Mutating an antibody Fv against an HTH cro/C1-type domain-containing protein

The target, an HTH cro/C1-type domain-containing protein, has the sequence: METFEKNLKALRKSRNLSLQELATRLNKNYNVKFSKTSIDRWERGESSPSMDHASALAHFFGISLDELSGIKEMKEKEPITLAAHLEGELKQEDVDYIMSLIDRFKKEDK

The starting Fv, with heavy (HC) and light (LC) variable domains, is: VH: EVQLQESGPSLVKPSQTLSLTCSVTGDSVTSNAWNWIRKFPGNKLEYMGYINLYGGTEYNPSLESRISITRDTSKNQYYLQLNSVTTEDTATYFCARDDIIIGMDYWGQGTTLTVSS VL: QAVVTQESALTTSPGETVTLTCRSSTGAVGDGHDVNWVQEKPDHLFTGLIGGTSNRFPGVPARFSGSLIGDKAALTITGAQTEDEAIYFCALLLDELYVFGGGTKLTVL

The site is mostly helical and polar, centred on R25, K28 and N29, with R15 and F60 nearby and Y30, N31 and K33 in an adjoining loop. Numbering is sequential along each chain; binder residues carry HC or LC, and unprefixed residues are the target's. All structures and binding effects here are predictions, and none is an experimental finding.

1. Introduced into the starting design, HC A33K/L53N produces a large predicted loss in binding. HC A33 (CDR-H1) grazes K28 and N29, while HC L53 (CDR-H2) rests against N29 and Y30. The candidate cannot be placed reliably, perhaps because lysine repels K28 or asparagine gives up nonpolar contact.

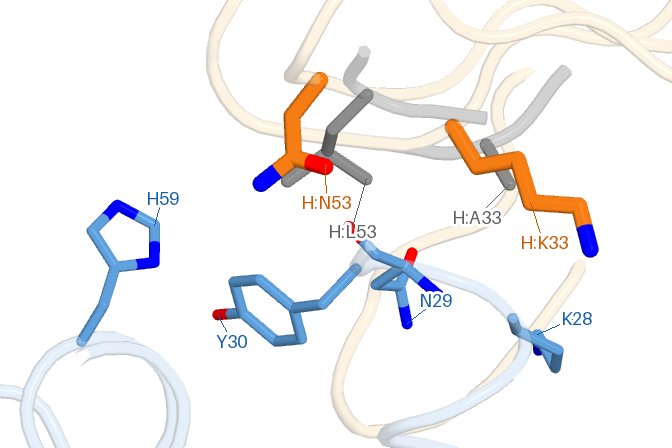
HC A33K/L53N near K28, N29 and Y30, with old side chains gray, new ones orange and target residues blue. Only one of the repeated predictions is pictured each time, with dashes for its possible hydrogen bonds; the text goes by what most predictions agree on, which may be fewer bonds.

2. As a result of HC G56D/LC D31I, much predicted affinity is lost. HC G56 (CDR-H2) brushes N31, and LC D31 (CDR-L1) lies against S18 and E21. No dependable pose emerges; replacing glycine may strain its loop, or isoleucine may suit these polar neighbours poorly.

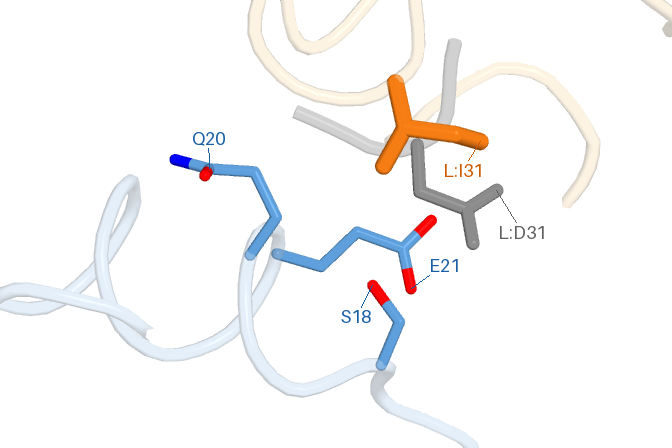
LC D31I beside S18, Q20 and E21.

3. In the HC N52D variant, the predicted interaction is roughly preserved. HC N52 (CDR-H2) contacts N29 and hydrogen-bonds to N31, whereas aspartate holds no steady contact. The pose shifts, and gains at Q20 and N16 may offset losses at S18, T24 and K28. The starting design is kept.

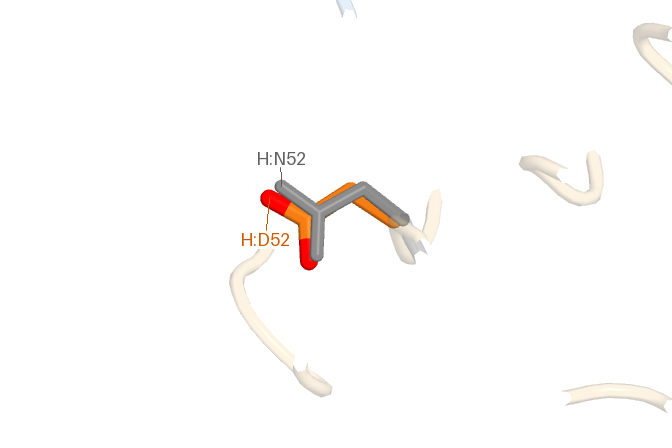
HC N52D, with the old binder laid onto the new pose.

4. Scoring of HC Y54D/LC D34Y places it far above the starting design in predicted binding. In CDR-H2, HC D54 retains the tyrosine's contact with Y30 and adds a hydrogen bond to the N31 backbone. In CDR-L1, LC Y34 exchanges a salt bridge to R25 for broad contact with E21, T24 and R25, plausibly covering the helix better. Elsewhere, HC N35 gains a hydrogen bond to K28, and HC L53 a backbone bond to N29. Neither mutation is tested alone, and both are carried forward.

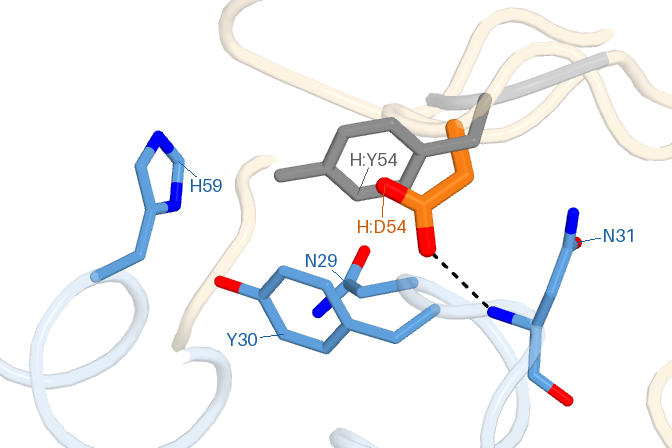
HC Y54D beside N29, Y30 and N31.

5. Following HC N52T/I101R, predicted binding is sharply reduced, and the pose becomes uncertain. The mutations replace the amide bonded to N31 and the CDR-H3 isoleucine lying against R15 and F60. An arginine so near R15 and R25 may be repelled.

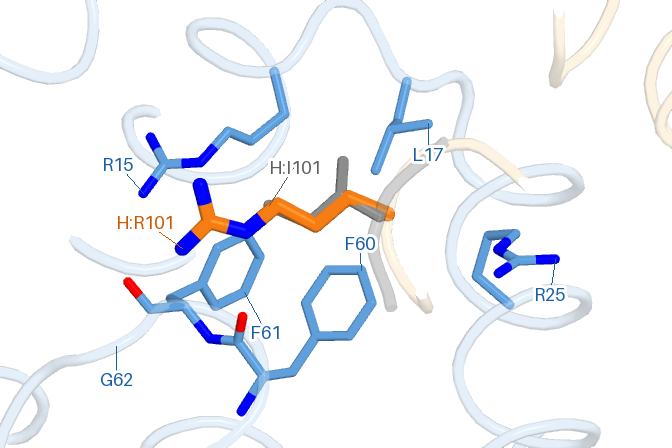
HC I101R laid onto the earlier pose, near R15, R25 and F60.

6. The HC D98E/LC L93F variant is a much weaker predicted binder than the best design so far. HC E98 (CDR-H3) keeps the salt bridges to R25 and K28, and LC F93 (CDR-L3) still meets T24 and K28. However, the HC I101 backbone bond to R25 disappears, as do light-chain contacts with N16 and N27, suggesting that the larger side chains displace their neighbours.

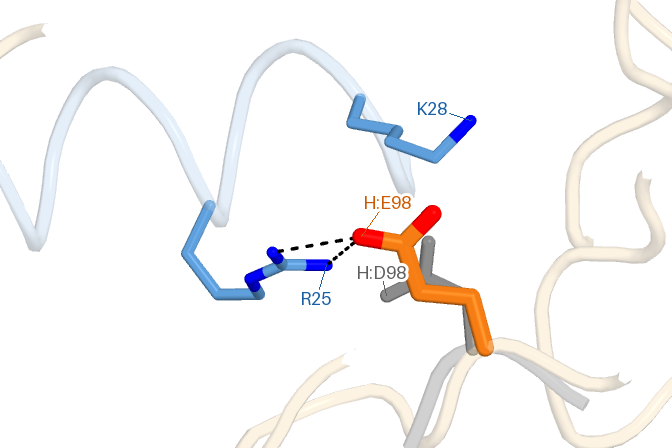
HC D98E beside R25 and K28.

7. Introduced into the best design so far, HC I100T produces essentially no net change in predicted binding. Like isoleucine, threonine at this CDR-H3 position contacts N29 and F60 and keeps backbone hydrogen bonds to R25 and N29. Their shared β-branched shape may be sufficient. Isoleucine is retained.

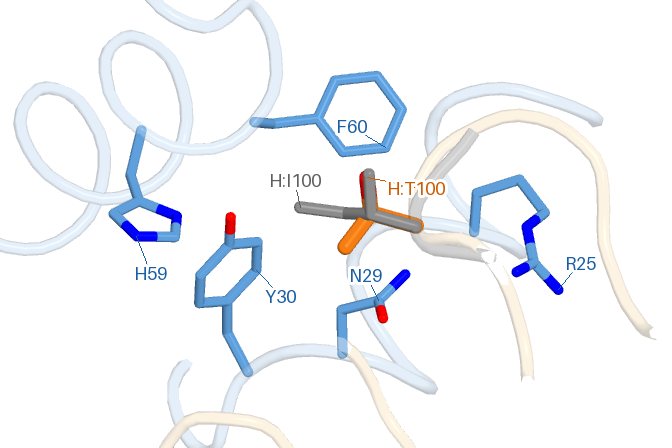
HC I100T near R25, N29 and F60.

8. As a result of HC I100E, predicted affinity falls steeply. No reliable pose remains to preserve the contacts with R25, N29 and F60. Since threonine is tolerated, the likelier difficulty is a longer, charged side chain beside F60, rather than polarity itself.

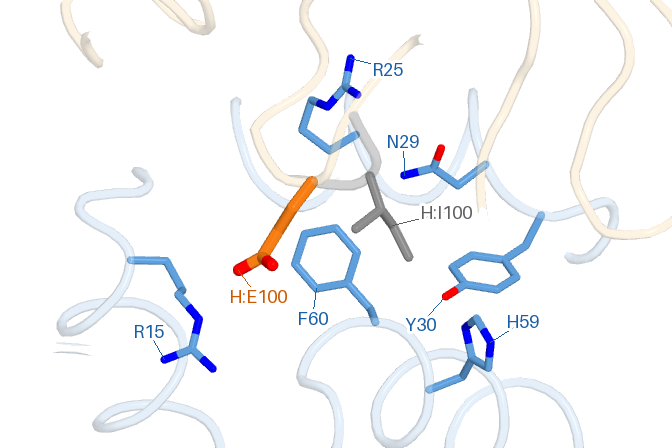
HC I100E laid onto the earlier pose, near R25, N29 and F60.

9. In the LC G32S/E96Y variant, the predicted interaction is greatly weakened, with no settled pose. LC G32 (CDR-L1) skims Q20 and T24, where a side chain may not fit. LC E96 (CDR-L3) contacts N27 and forms a salt bridge with K33 that tyrosine cannot reproduce.

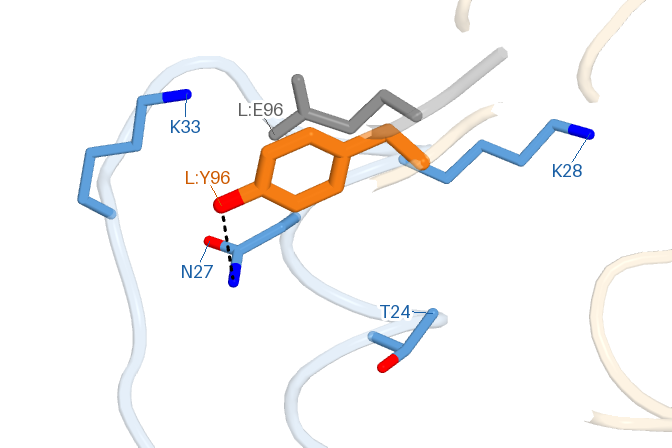
LC E96Y near N27, K28 and K33.

10. Scoring of HC Y50R/LC N55D places it far below the best design so far in predicted binding. HC Y50 (CDR-H2) lies against K28, and LC N55 (CDR-L2) hydrogen-bonds to N16. The new pose is unreliable, possibly because arginine brings like charge to K28 or aspartate cannot donate a hydrogen bond.

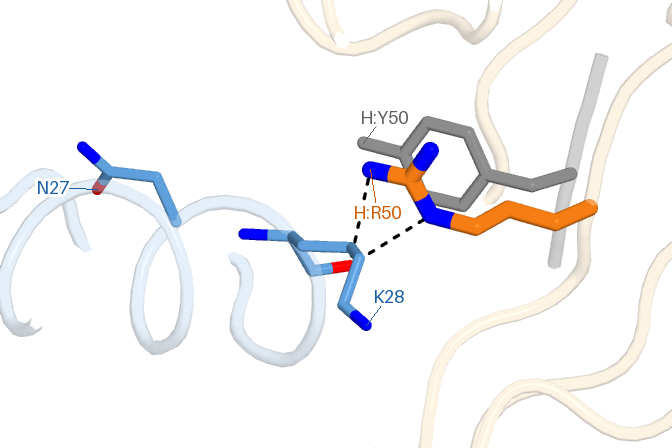
HC Y50R beside N27 and K28.

11. Following HC A33Y, predicted binding is severely reduced and no credible pose is found. Alanine only just reaches K28 and N29. Together with the earlier lysine candidate, this suggests too little room for a large side chain.

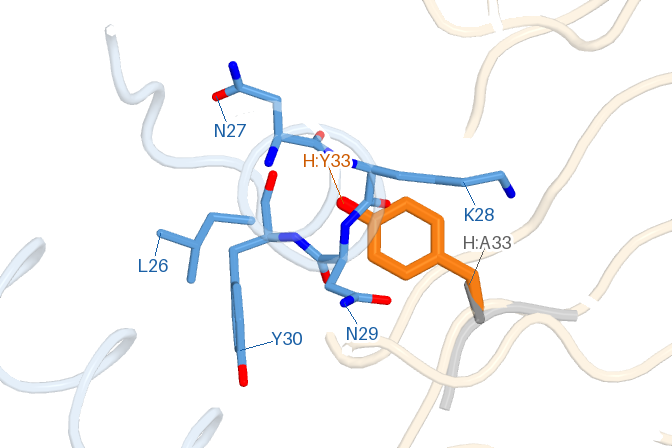
HC A33Y laid onto the earlier pose, near K28 and N29.

12. The HC N32Q/I102L variant is a stronger predicted binder than the best design so far, and both mutations are carried forward. Position HC 32 (CDR-H1) has no steady contact before or after, and HC 102 (CDR-H3) continues to graze R25. The light chain gains contact at L17 and N16 and loses some at T24, while HC D98 loses its salt bridge to K28. These changes do not clearly explain the gain.

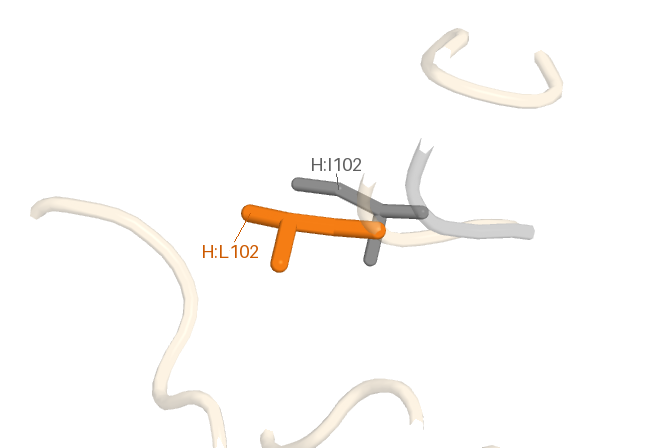
Close-up of HC I102L.

13. Introduced into the best design so far, LC G32H/Y98W produces a large predicted loss in binding. Histidine forfeits the glycine's backbone hydrogen bond to T24. LC Y98 (CDR-L3) hydrogen-bonds to R25 and lies against K28, whereas tryptophan, lacking the hydroxyl, only brushes them. Hydrogen bonds to K28, R15 and N16 also vanish elsewhere, although HC D98 regains its K28 salt bridge.

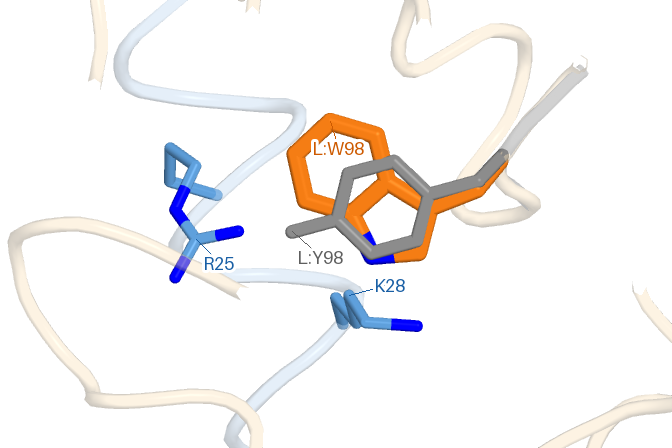
LC Y98W near R25 and K28, with the old binder laid onto the new pose.

14. As a result of HC N52Q/D98R, much predicted affinity is lost, along with any trustworthy pose. Glutamine lengthens the side chain bonded to N31. Arginine reverses the charge paired with R25 and lying beside K28, making repulsion a plausible contributor.

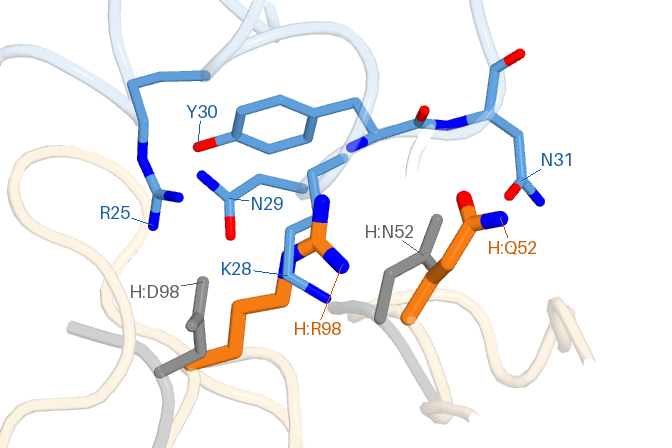
HC N52Q/D98R laid onto the earlier pose, near R25, K28 and N31.

15. In the HC I100R/LC L93F variant, the predicted interaction is greatly weakened and the pose is unresolved. HC I100 sits against N29, Y30 and F60, where arginine may be as unsuitable as glutamate. Phenylalanine again enlarges the residue facing T24 and K28.

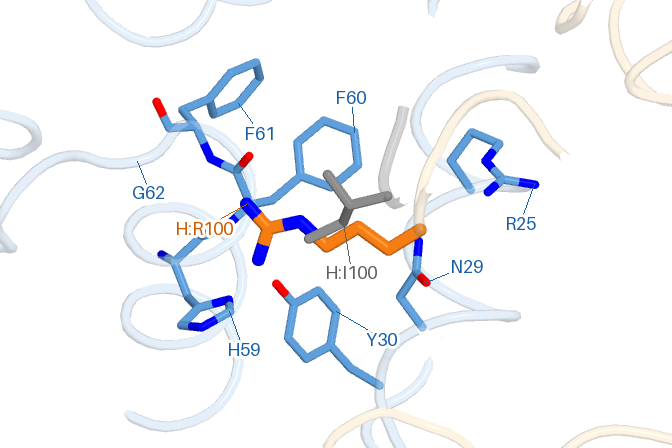
HC I100R laid onto the earlier pose, near N29, Y30 and F60.

16. Scoring of HC I100E/LC L93G places it far below the best design so far in predicted binding, without a dependable pose. Glycine removes the side chain touching T24 and K28, but glutamate is already damaging alone, so the cost of glycine is unknown.

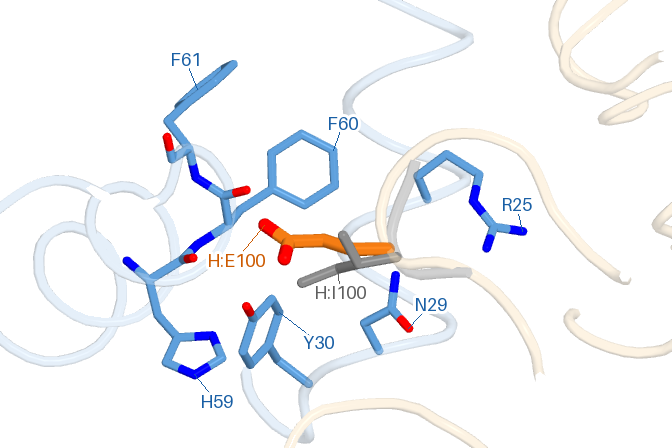
HC I100E laid onto the earlier pose, near N29, Y30 and F60.

17. Following HC L53I, predicted binding is enhanced, and the mutation is carried forward. Isoleucine keeps leucine's backbone hydrogen bond with N29 and its contacts with N29 and Y30, and also reaches H59. Moving the branch point apparently improves the fit while keeping the position nonpolar.

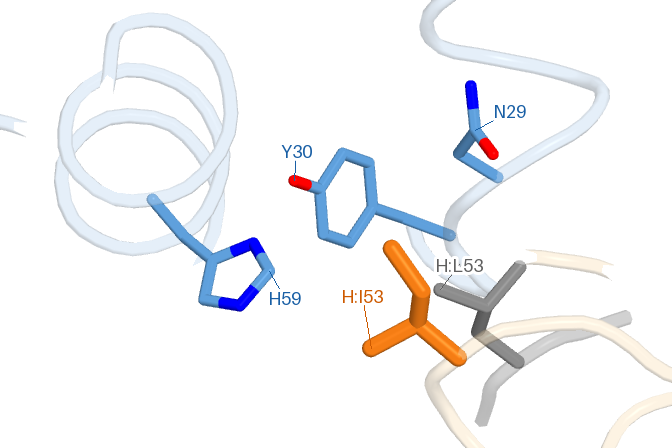
HC L53I beside N29, Y30 and H59.

18. The HC N52V/L102Y variant is a weaker predicted binder than the best design so far. Valine loses the N31 hydrogen bond and only grazes K28 and N29, while tyrosine trades a faint R25 contact for one with R15. HC D54 gains a bond to N31 and HC D98 a salt bridge to K28, but these seem not to repay the hydrogen bonds lost from HC N35 and HC Y47 to K28 and from HC I53 to N29.

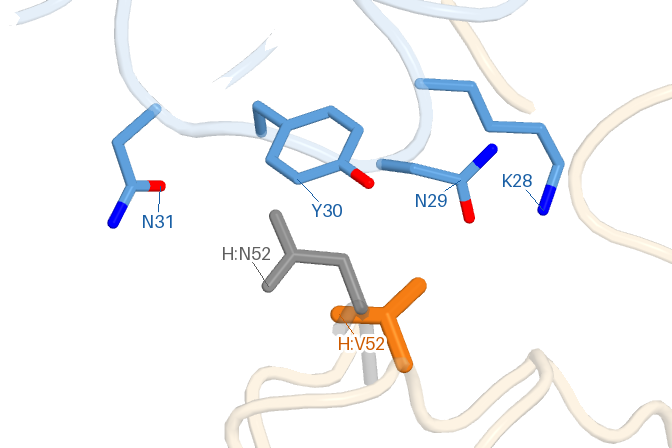
HC N52V near K28, N29 and N31.

The best design overall is candidate 17, carrying HC N32Q/L53I/Y54D/I102L and LC D34Y. It has a confidently modelled interface and is predicted to bind far better than the start: VH: EVQLQESGPSLVKPSQTLSLTCSVTGDSVTSQAWNWIRKFPGNKLEYMGYINIDGGTEYNPSLESRISITRDTSKNQYYLQLNSVTTEDTATYFCARDDIILGMDYWGQGTTLTVSS VL: QAVVTQESALTTSPGETVTLTCRSSTGAVGDGHYVNWVQEKPDHLFTGLIGGTSNRFPGVPARFSGSLIGDKAALTITGAQTEDEAIYFCALLLDELYVFGGGTKLTVL

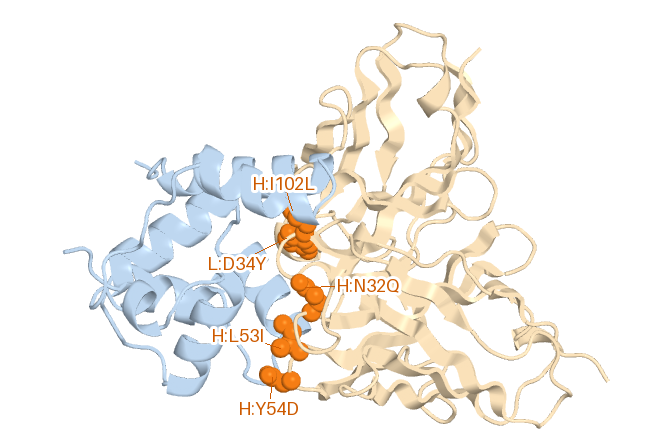
The final complex, with the target pale blue, the binder pale orange and mutated side chains as orange spheres.

The predictions favor a binder that surrounds R25 and K28 with acidic, aromatic and hydrogen-bonding groups. R25 pairs with HC D98 and bonds to LC Y98 and the CDR-H3 backbone, while K28 is held by HC N35, framework HC Y47 and HC Y50. Along N29 to N31, they favor asparagine at HC 52 (though aspartate scores similarly), isoleucine at HC 53, and aspartate at HC 54 together with tyrosine at LC 34 on the helix. Beside F60, HC 100 suits isoleucine or threonine, and HC I101 provides further nonpolar contact.

The predictions disfavor bulk at HC 33 and glutamate at HC 100. On evidence from paired mutations only, they also disfavor added positive charge near R15, R25, K28 or F60, larger residues at HC 98 and LC 93, and replacement of LC G32.